Substitutions in a minibinder against a Pseudomonas racemase

The target is the Asp/Glu/hydantoin racemase from Pseudomonas sp. LP_7_YM.

Target sequence: MEQIGLIGGVSWVSTMEYYRRLNLIAQAAGRHSSAKIIMHSLNFCEILKFQQEGDEEGEFQILIQAATELERSGATKLLICSNTTSNTCDRLESQLSIPVINIIDATVSAIQPFRVQAYWFVRNEVCDGTRFLY

Starting binder sequence: EHTITIHKDNNTWTMIYRADDAELVIRITADDDDEEVDEKVKQILYQLFLILLDELYIYLYSQ

Folding the sequences together gives this model.
């Protein structure tokens, strides 16, 4: 039986959208159907602190601890609600018995036949959003 | 409070996410304009939205 383990909280805003999208997919598959989900919501401040200190091992230990708990609880695949690198996803997967989903690679492949523009405005500054895809 | 709007104009799909201090805009233009392509573009649009929403909030929290 498929059960999704979500590692979220970085950020909680994006995690809500992952949760919403997963349930919309499940609902489309059956009337009143919803996604079977176990979530470990991380503390953004703790993750940001490790990133700011350049402590890659500290960040990984938080991720693998959450991932292991989710696997033990019955998750059949993991989805990380953050832009985790392919190397980190591979490293996590090597220590688990379930796959880790990386939507960045799939999305980069899928956009190739299209013209894509993406940007955001924050305090009247414009940032090019496409650079995170490469 | 935030809003998400999606619209199509000609062969370009646009998604706009608005929150208090931020606006994220994603546009995808396809050469073809049929129903099968439209459904694929909408799926990709939402995948991009999830990725870029992550980056936006990392940026916001890092300021």
């Amino acid at each position: 039986m498929e059960q999704i383990g979500l590692i979220g909280g970085v950020s909680w805003v994006s995690t809500m959208e992952y949760y919403r999208r997963l349930n919309l997919i499940a609902q489309a598959a059956g009337r009143h159907s919803s996604a079977k989900i176990i979530m470990h919501s991380l503390n953004f401040c703790e993750i940001l602190k490790f990133q700011q200190e350049g402590d890659e091992e500290g960040e990984f230990q938080i991720l693998i601890q959450a991932a292991t708990e989710l696997e033990r609880s019955g998750a059949t695949k993991l989805l990380i609600c953050s832009n985790t690198t392919s190397n980190t996803c591979d490293r996590l997967e090597s220590q688990l018995s379930i796959p880790v989903i990386n939507i960045i690679d799939a999305t980069v492949s899928a956009i190739q036949p299209f013209r894509v523009q993406a940007y955001w405005f924050v305090r009247n500054e414009v940032c090019d959003g496409t650079r995170f895809l490469y | 409070e935030h809003t998400i709007t999606i619209h199509k104009d000609n062969n370009t799909w646009t998604m706009i996410y608005r929150a208090d201090d931020a606006e994220l805009v994603i546009r995808i233009t396809a050469d073809d304009d049929d129903e099968e392509v439209d459904e694929k573009v909408k799926q990709i649009l939402y995948q991009l939205f999830l990725i870029l929403l992550d980056e936006l909030y990392i940026y916001l929290y890092s300021q």

Every structure and binding outcome here comes from computation, and nothing has been measured.

1. Following E55Q and Y57D, the binder is predicted to bind more weakly than its parent, the starting design. On the binder's helix, Gln55 stays against target Trp120 and Phe132 but lacks the hydrogen bond that Glu55 makes to target Asn83. Asp57 gains a hydrogen bond to target Ser11 while giving up the tyrosine's contact with target Val13. Either loss could matter, and both substitutions are dropped.

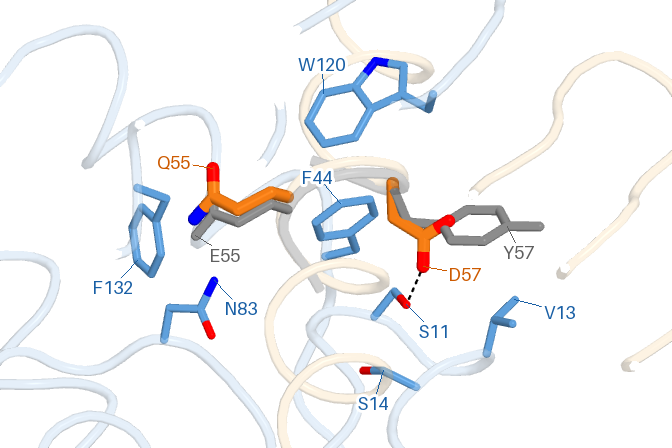
E55Q and Y57D near target Ser11, Val13, Asn83 and Trp120, with old side chains in gray, new ones in orange and target residues in blue. Throughout, dashed lines are the polar contacts of just the one model drawn; the text counts only contacts that most of the models share.

2. V37I with L50F renders the binder far less potent in the prediction. Helix position 37 only grazes target Phe114 with either side chain. Phe50 meets target Glu17 and Tyr18, as the leucine does, but nearby binder residues Leu53 and Asp54 shift their contacts. A rigid ring may fit here less well than leucine, though the contacts hardly explain so large a drop.

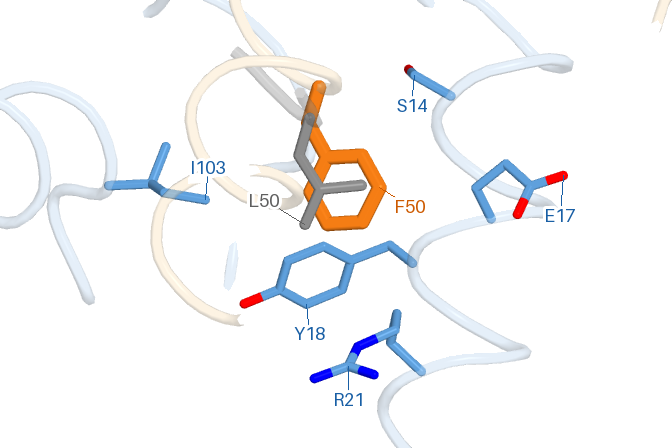
L50F beside target Glu17, Tyr18, Arg21 and Ile103.

3. Under L24T, R27T and F49N, the modelled interface becomes weaker. On the binder's third strand, Thr24 loses most of the leucine's contact with target Trp120. Thr27 keeps the backbone hydrogen bond to target Gln117 but not the arginine's bond to target Tyr119. On the helix, Asn49 lets go of target Glu17. All three side chains shrink, so lost coverage is a plausible cause.

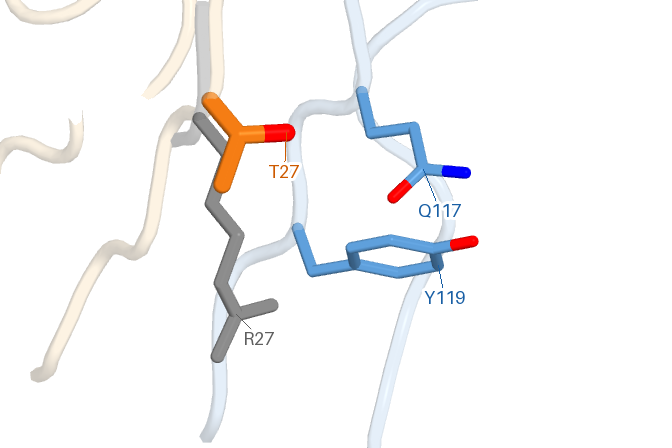
R27T beside target Gln117 and Tyr119.

4. The predicted affinity of the L24I and I58Q variant, set against the parent, comes out ahead. Ile24 only brushes target Tyr119 and Trp120, and Gln58 lies against target Phe44 as the isoleucine does. The clearest gain is elsewhere: binder loop residue Asp21 forms a backbone hydrogen bond and a salt bridge with target Arg123. This may extend the strand pairing, although neither substitution can be credited alone. The variant becomes the parent.

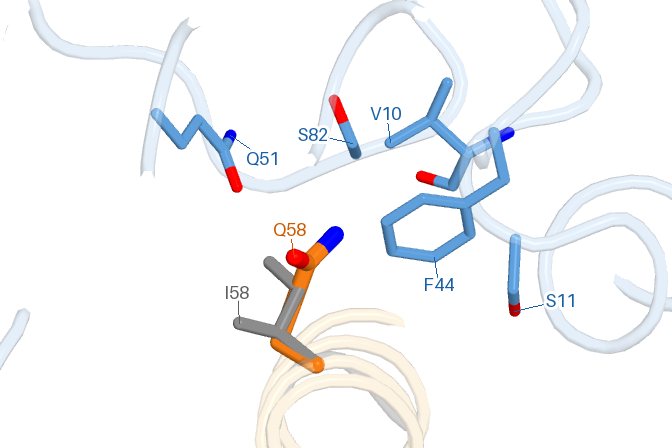
I58Q among target Val10, Ser11, Phe44, Gln51 and Ser82.

5. Following T29S and L56F, predicted binding is much weaker. Strand residue Ser29 preserves the backbone bond and packing with target Arg115, though serine generally favors strands less than threonine. Phe56 reaches target Val122 as well as Trp120, while binder Leu52, a helical turn away, loses target Ala118, Tyr119 and Trp120. The bulkier residue may be displacing its neighbor.

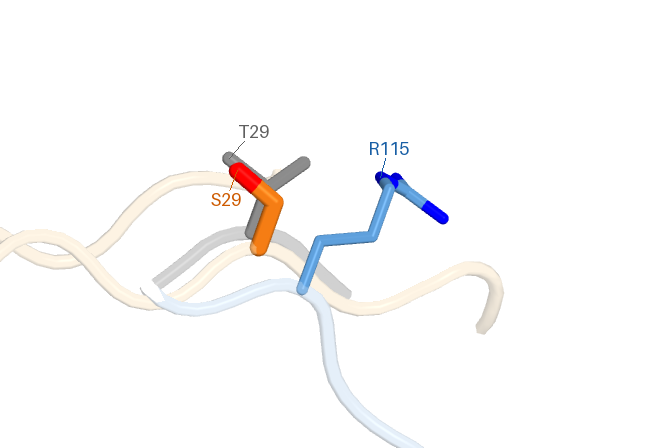
T29S beside target Arg115.

6. V25Y with E55L renders the binder much less potent, as modelled. Tyr25 maintains the strand's backbone bond to target Tyr119 but loses the valine's contact with target Phe121. Leu55 still touches target Trp120, yet cannot accept the hydrogen bond that Glu55 forms with it in this parent, and it leaves target Phe132. A polar group may be needed at 55 despite the aromatic surroundings.

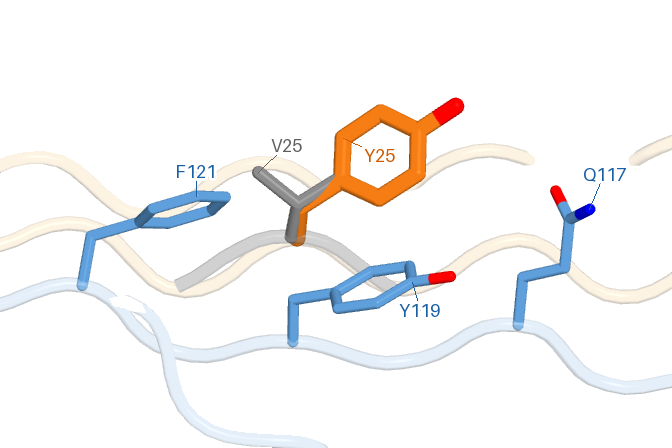
V25Y near target Gln117, Tyr119 and Phe121.

7. Under A30R, L52F and Y57F, the interface is expected to become far weaker. Loop residue Arg30 remains against target Phe114, and Phe57 adds target Ser11 to its contact with Val13. Phe52 trades target Tyr119 and Trp120 for Phe132 and Leu133, while binder Glu55 switches its hydrogen bond from target Trp120 to Asn83. This rearrangement suggests that the space at 52 suits leucine better than a ring.

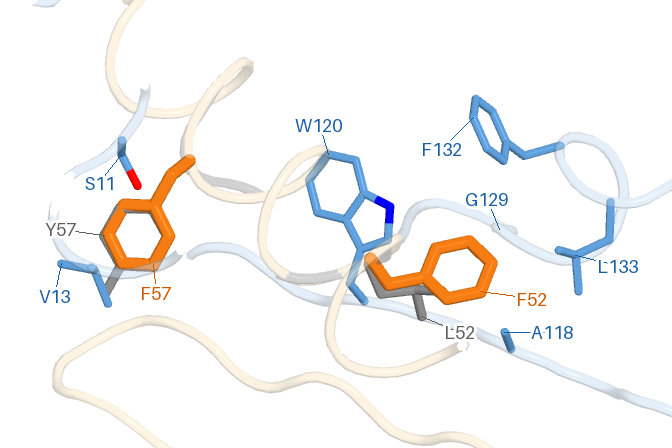
L52F and Y57F with target Ser11, Val13, Ala118, Trp120, Phe132 and Leu133.

8. The computed affinity of the Q47R, L50I and L56M variant falls behind the parent's. All three lie on the helix. Arg47 gives up the glutamine's hydrogen bond to target Thr107 and its contact with Ile103. Ile50, branched closer to the backbone than leucine, also loses target Ile103. Met56 adds target Val122 to Trp120, but that apparently does not compensate for the looser hold around Ile103.

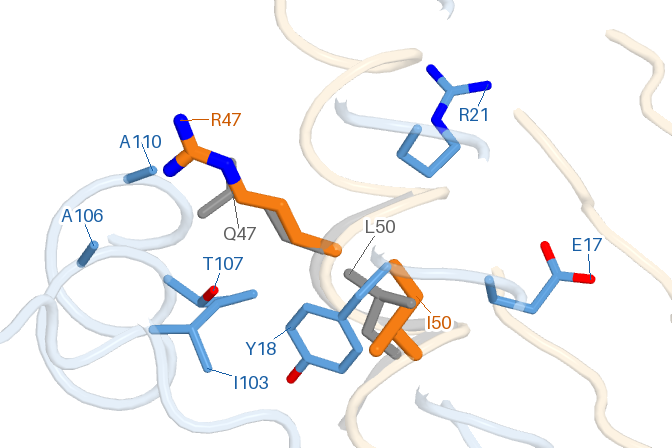
L50I and Q47R near target Glu17, Tyr18, Ile103 and Thr107.

9. Following E23Y, L53E and L60F, the binder is predicted to bind more weakly. Strand residue Tyr23 retains the backbone bond and packing with target Phe121, and Phe60 stays against target Val122. Leu53 covers target Val13, Ser14 and Glu17, whereas Glu53 scarcely reaches Val13. Replacing a nonpolar side chain with a carboxylate near the target's own Glu17 is a likely liability.

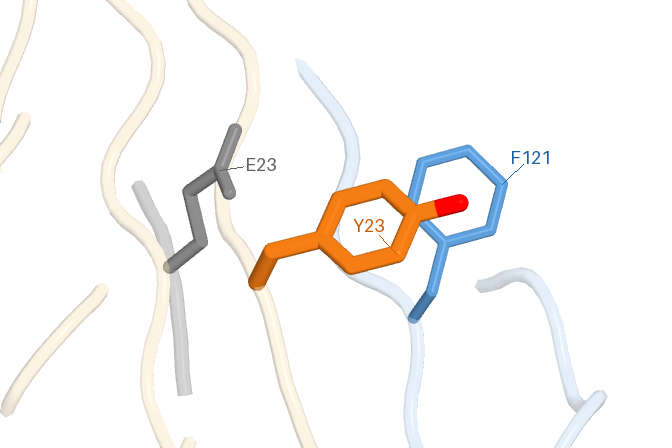
E23Y beside target Phe121.

10. I44Y with Y61M lowers the binder's modelled potency. Early in the helix, Tyr44 adds target Ile111 to the isoleucine's contacts with Ala110 and Phe114. At the far end, Met61 still meets target Phe44 but has no hydroxyl to bond with target Trp12. That lost bond, or a poorer fit of the larger residue at 44, could explain the decline.

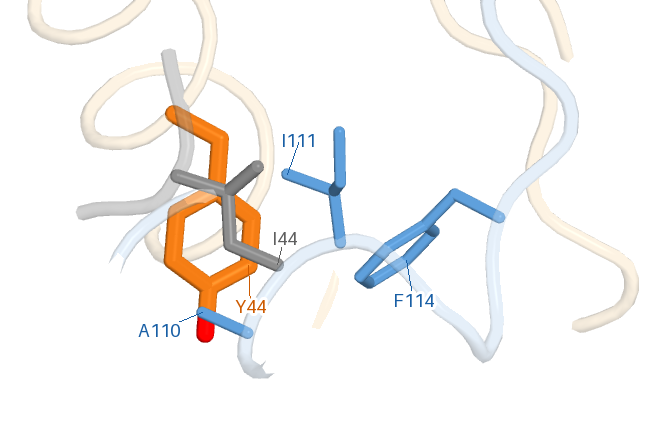
I44Y among target Ala110, Ile111 and Phe114.

11. Under E23W, R27N and T29W, the predicted interface becomes neither clearly stronger nor weaker, and the parent is kept. These strand positions retain their backbone hydrogen bonds to target Phe121, Gln117 and Arg115, respectively, and Trp29 adds contact with Gln117. Pairing through the backbone probably explains why such different side chains can be accommodated.

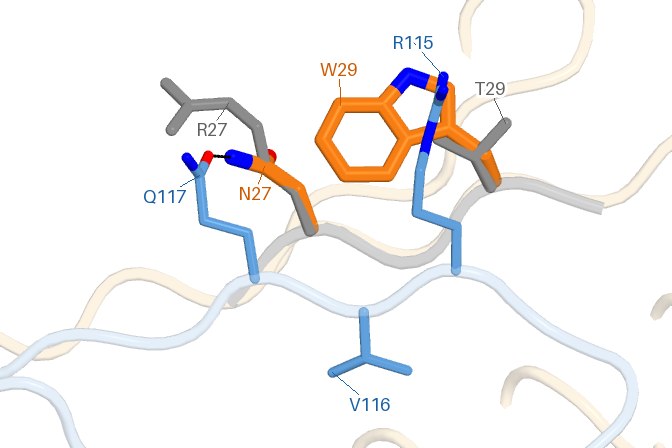
T29W and R27N along target Arg115, Val116 and Gln117.

12. The predicted affinity of the H2F and Y46H variant comes out about even with the parent's. His2, near the binder's amino terminus, is only marginally in touch with target Glu17, and Phe2 makes no consistent contact. On the helix, His46 rests against target Arg21 as tyrosine does, suggesting that more than one flat ring can serve there. Neither substitution is kept.

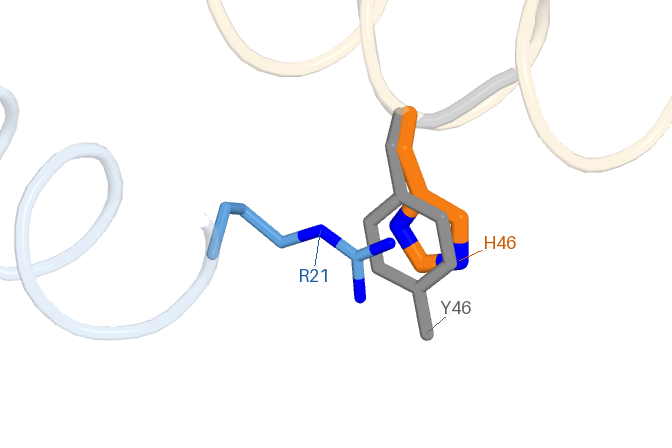
Y46H beside target Arg21.

13. Following E23I, I26Y and L60Y, computed binding is far weaker. On the strand, Ile23 keeps its interactions with target Phe121, and Tyr26 still touches target Ala118. On the helix, Tyr60 loses target Val122, and binder Leu52 parts from target Ala118, Tyr119 and Gly129. Crowding by the larger residue at 26 is one possible cause, and the lost nonpolar contact at 60 is another.

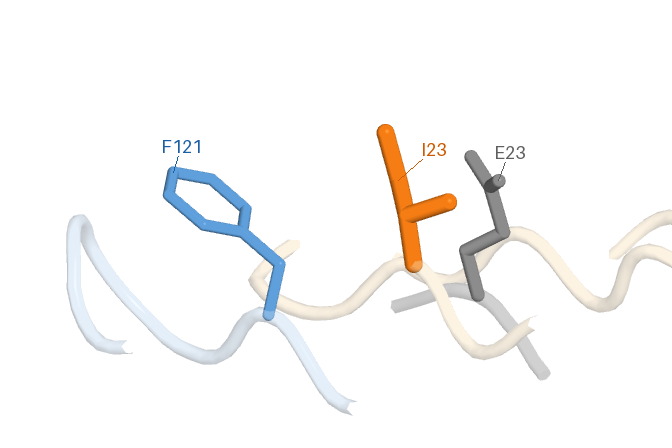
E23I beside target Phe121.

14. L50A, E55Q and L60F render the binder less potent in the model. Ala50 reaches target Tyr18 but is too short for Glu17 and Ile103. Gln55 keeps the hydrogen bond to target Trp120 and adds one to the backbone of Gly129, while losing Phe132. Phe60 remains against target Val122, but neighboring binder Tyr61 loses its bond to target Trp12. The space vacated at 50 plausibly contributes.

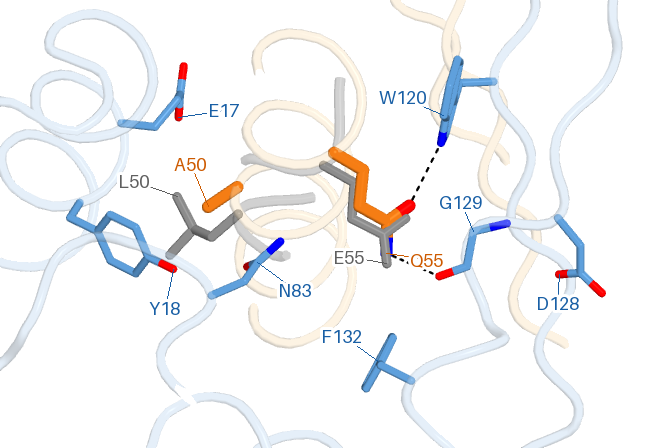
E55Q and L50A with target Glu17, Tyr18, Trp120, Gly129 and Phe132.

15. Under I28V, Y46W and F49Y, the interface is predicted to become stronger. Strand residue Val28 retains contact with target Phe114, and Trp46 offers a broader ring to target Arg21. Tyr49 keeps the phenylalanine's packing against target Glu17 and adds a hydrogen bond to it, an appealing but unisolated explanation. Binder Leu52 loses target Ala118 and Tyr119 here too, so that loss alone does not signal a decline. All three substitutions pass into the new parent.

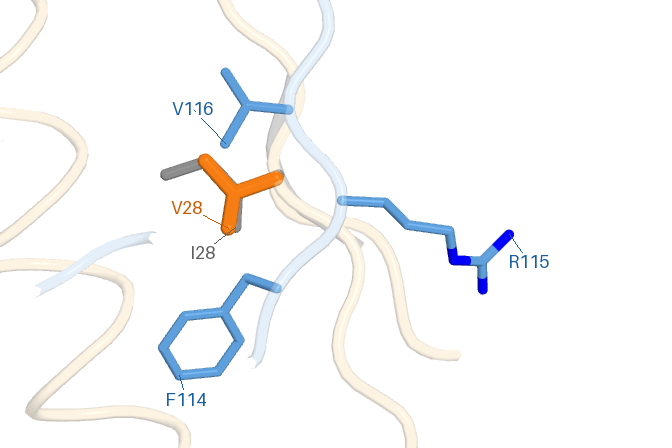
I28V near target Phe114, Arg115 and Val116.

16. The modelled affinity of the L52T, Y59I and Y61W variant comes out far behind the parent's. The smaller Thr52 keeps target Trp120 but loses Gly129. Ile59 gives up the tyrosine's contact with target Val122 and its hydrogen bond to Glu125. Trp61 lies against target Trp12 and Phe44 without the bond to Trp12. A new salt bridge from binder Glu55 to target Arg131 apparently cannot offset these losses.

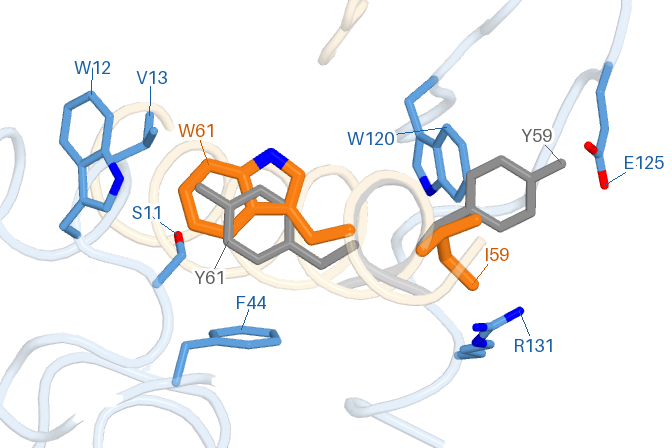
Y61W and Y59I with target Trp12, Phe44, Trp120 and Glu125.

17. Following V28I, L50I and E55Q, the binder is expected to bind more weakly. Restoring Ile28 preserves contact with target Phe114. Ile50 keeps target Tyr18 and Arg21 but loses Glu17 and Ile103, and adjacent binder Tyr49 no longer bonds to target Glu17. Gln55 again adds a bond to the backbone of target Gly129 with no overall benefit. As in trial 8, isoleucine seems to lack leucine's reach at 50.

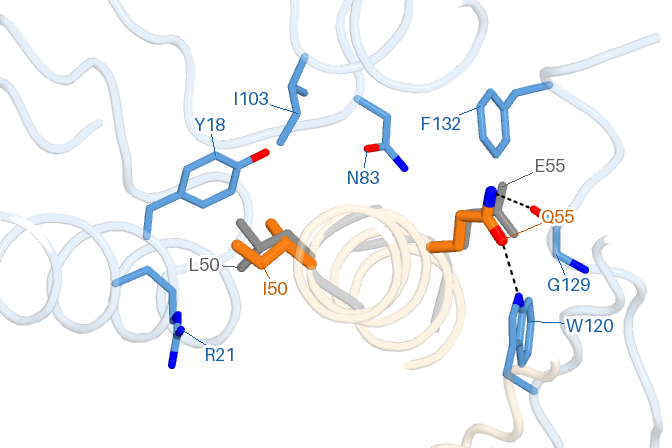
E55Q and L50I with target Tyr18, Arg21, Ile103, Trp120 and Gly129.

18. K40R with I51F renders the binder far less potent in the prediction. On the helix, Arg40 makes fuller contact with target Phe114 than the lysine does. Phe51 keeps the backbone bond to target Asn83 and the contact with Phe132, but abandons Ile103, Ile104 and Thr107 for packing against Asn83 and Leu133. The ring probably cannot occupy the largely nonpolar site that isoleucine fills, and the parent stands.

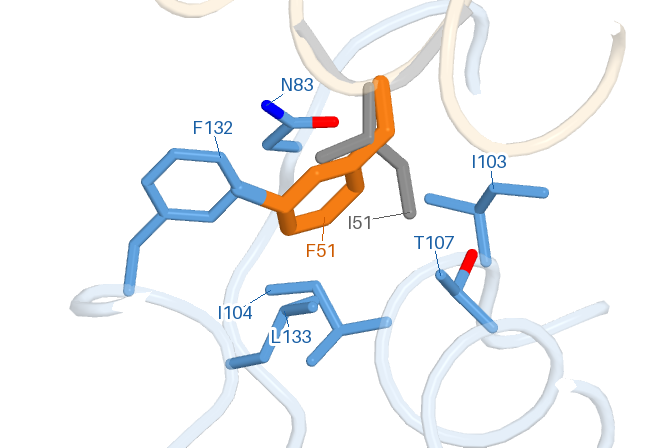
I51F among target Asn83, Ile103, Ile104, Thr107, Phe132 and Leu133.

The best design overall comes from trial 15 and carries L24I, I28V, Y46W, F49Y and I58Q. Its interface is confidently modelled, and it is predicted to bind better than the starting design.

Final binder sequence: EHTITIHKDNNTWTMIYRADDAEIVIRVTADDDDEEVDEKVKQILWQLYLILLDELYQYLYSQ

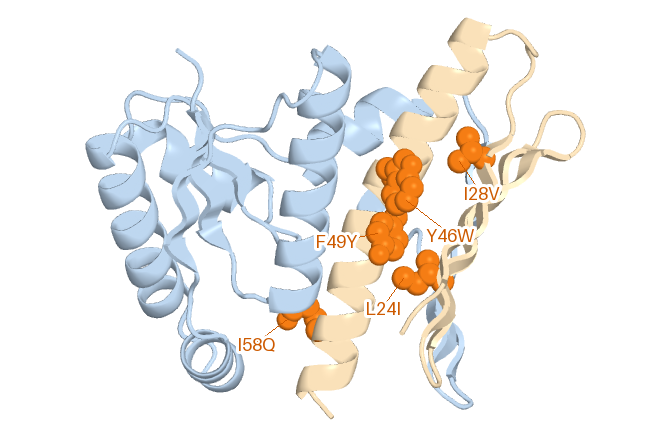
The whole final complex, with the target in pale blue, the binder in pale orange and side chains that differ from the start as orange spheres.

Against this target, the predictions favor a strand and a helix working together, though grouped substitutions make each positional preference an inference. Binder positions 23, 25, 27 and 29 pair through the backbone with target Phe121, Tyr119, Gln117 and Arg115, and binder Asp21 adds a salt bridge to target Arg123. Positions 23, 27 and 29 can accept quite different side chains. Small or aliphatic binder residues at 28, 30, 41 and 44 surround target Phe114.

In the middle of the binder's helix, the predictions favor aliphatic shapes: Leu48 against target Thr107 and Val116, Leu50 reaching target Tyr18 and Ile103, Ile51 against target Ile103 and Ile104, and Leu52 and Leu56 against target Trp120. Around these, they favor a ring at 46 beside target Arg21 and hydrogen-bonding side chains: binder Gln47 to target Thr107, Asp54 to Asn83, Glu55 to Trp120, and tyrosines at 49, 59 and 61 to Glu17, Glu125 and Trp12, respectively.

The changes to avoid, judging by the variants predicted to bind more weakly, are rings at binder positions 50, 51, 52, 56 and 60, shorter side chains at 50 or 52, isoleucine at 50, an acid at 53, replacement of Glu55, and loss of the tyrosine hydroxyls that bond to the target.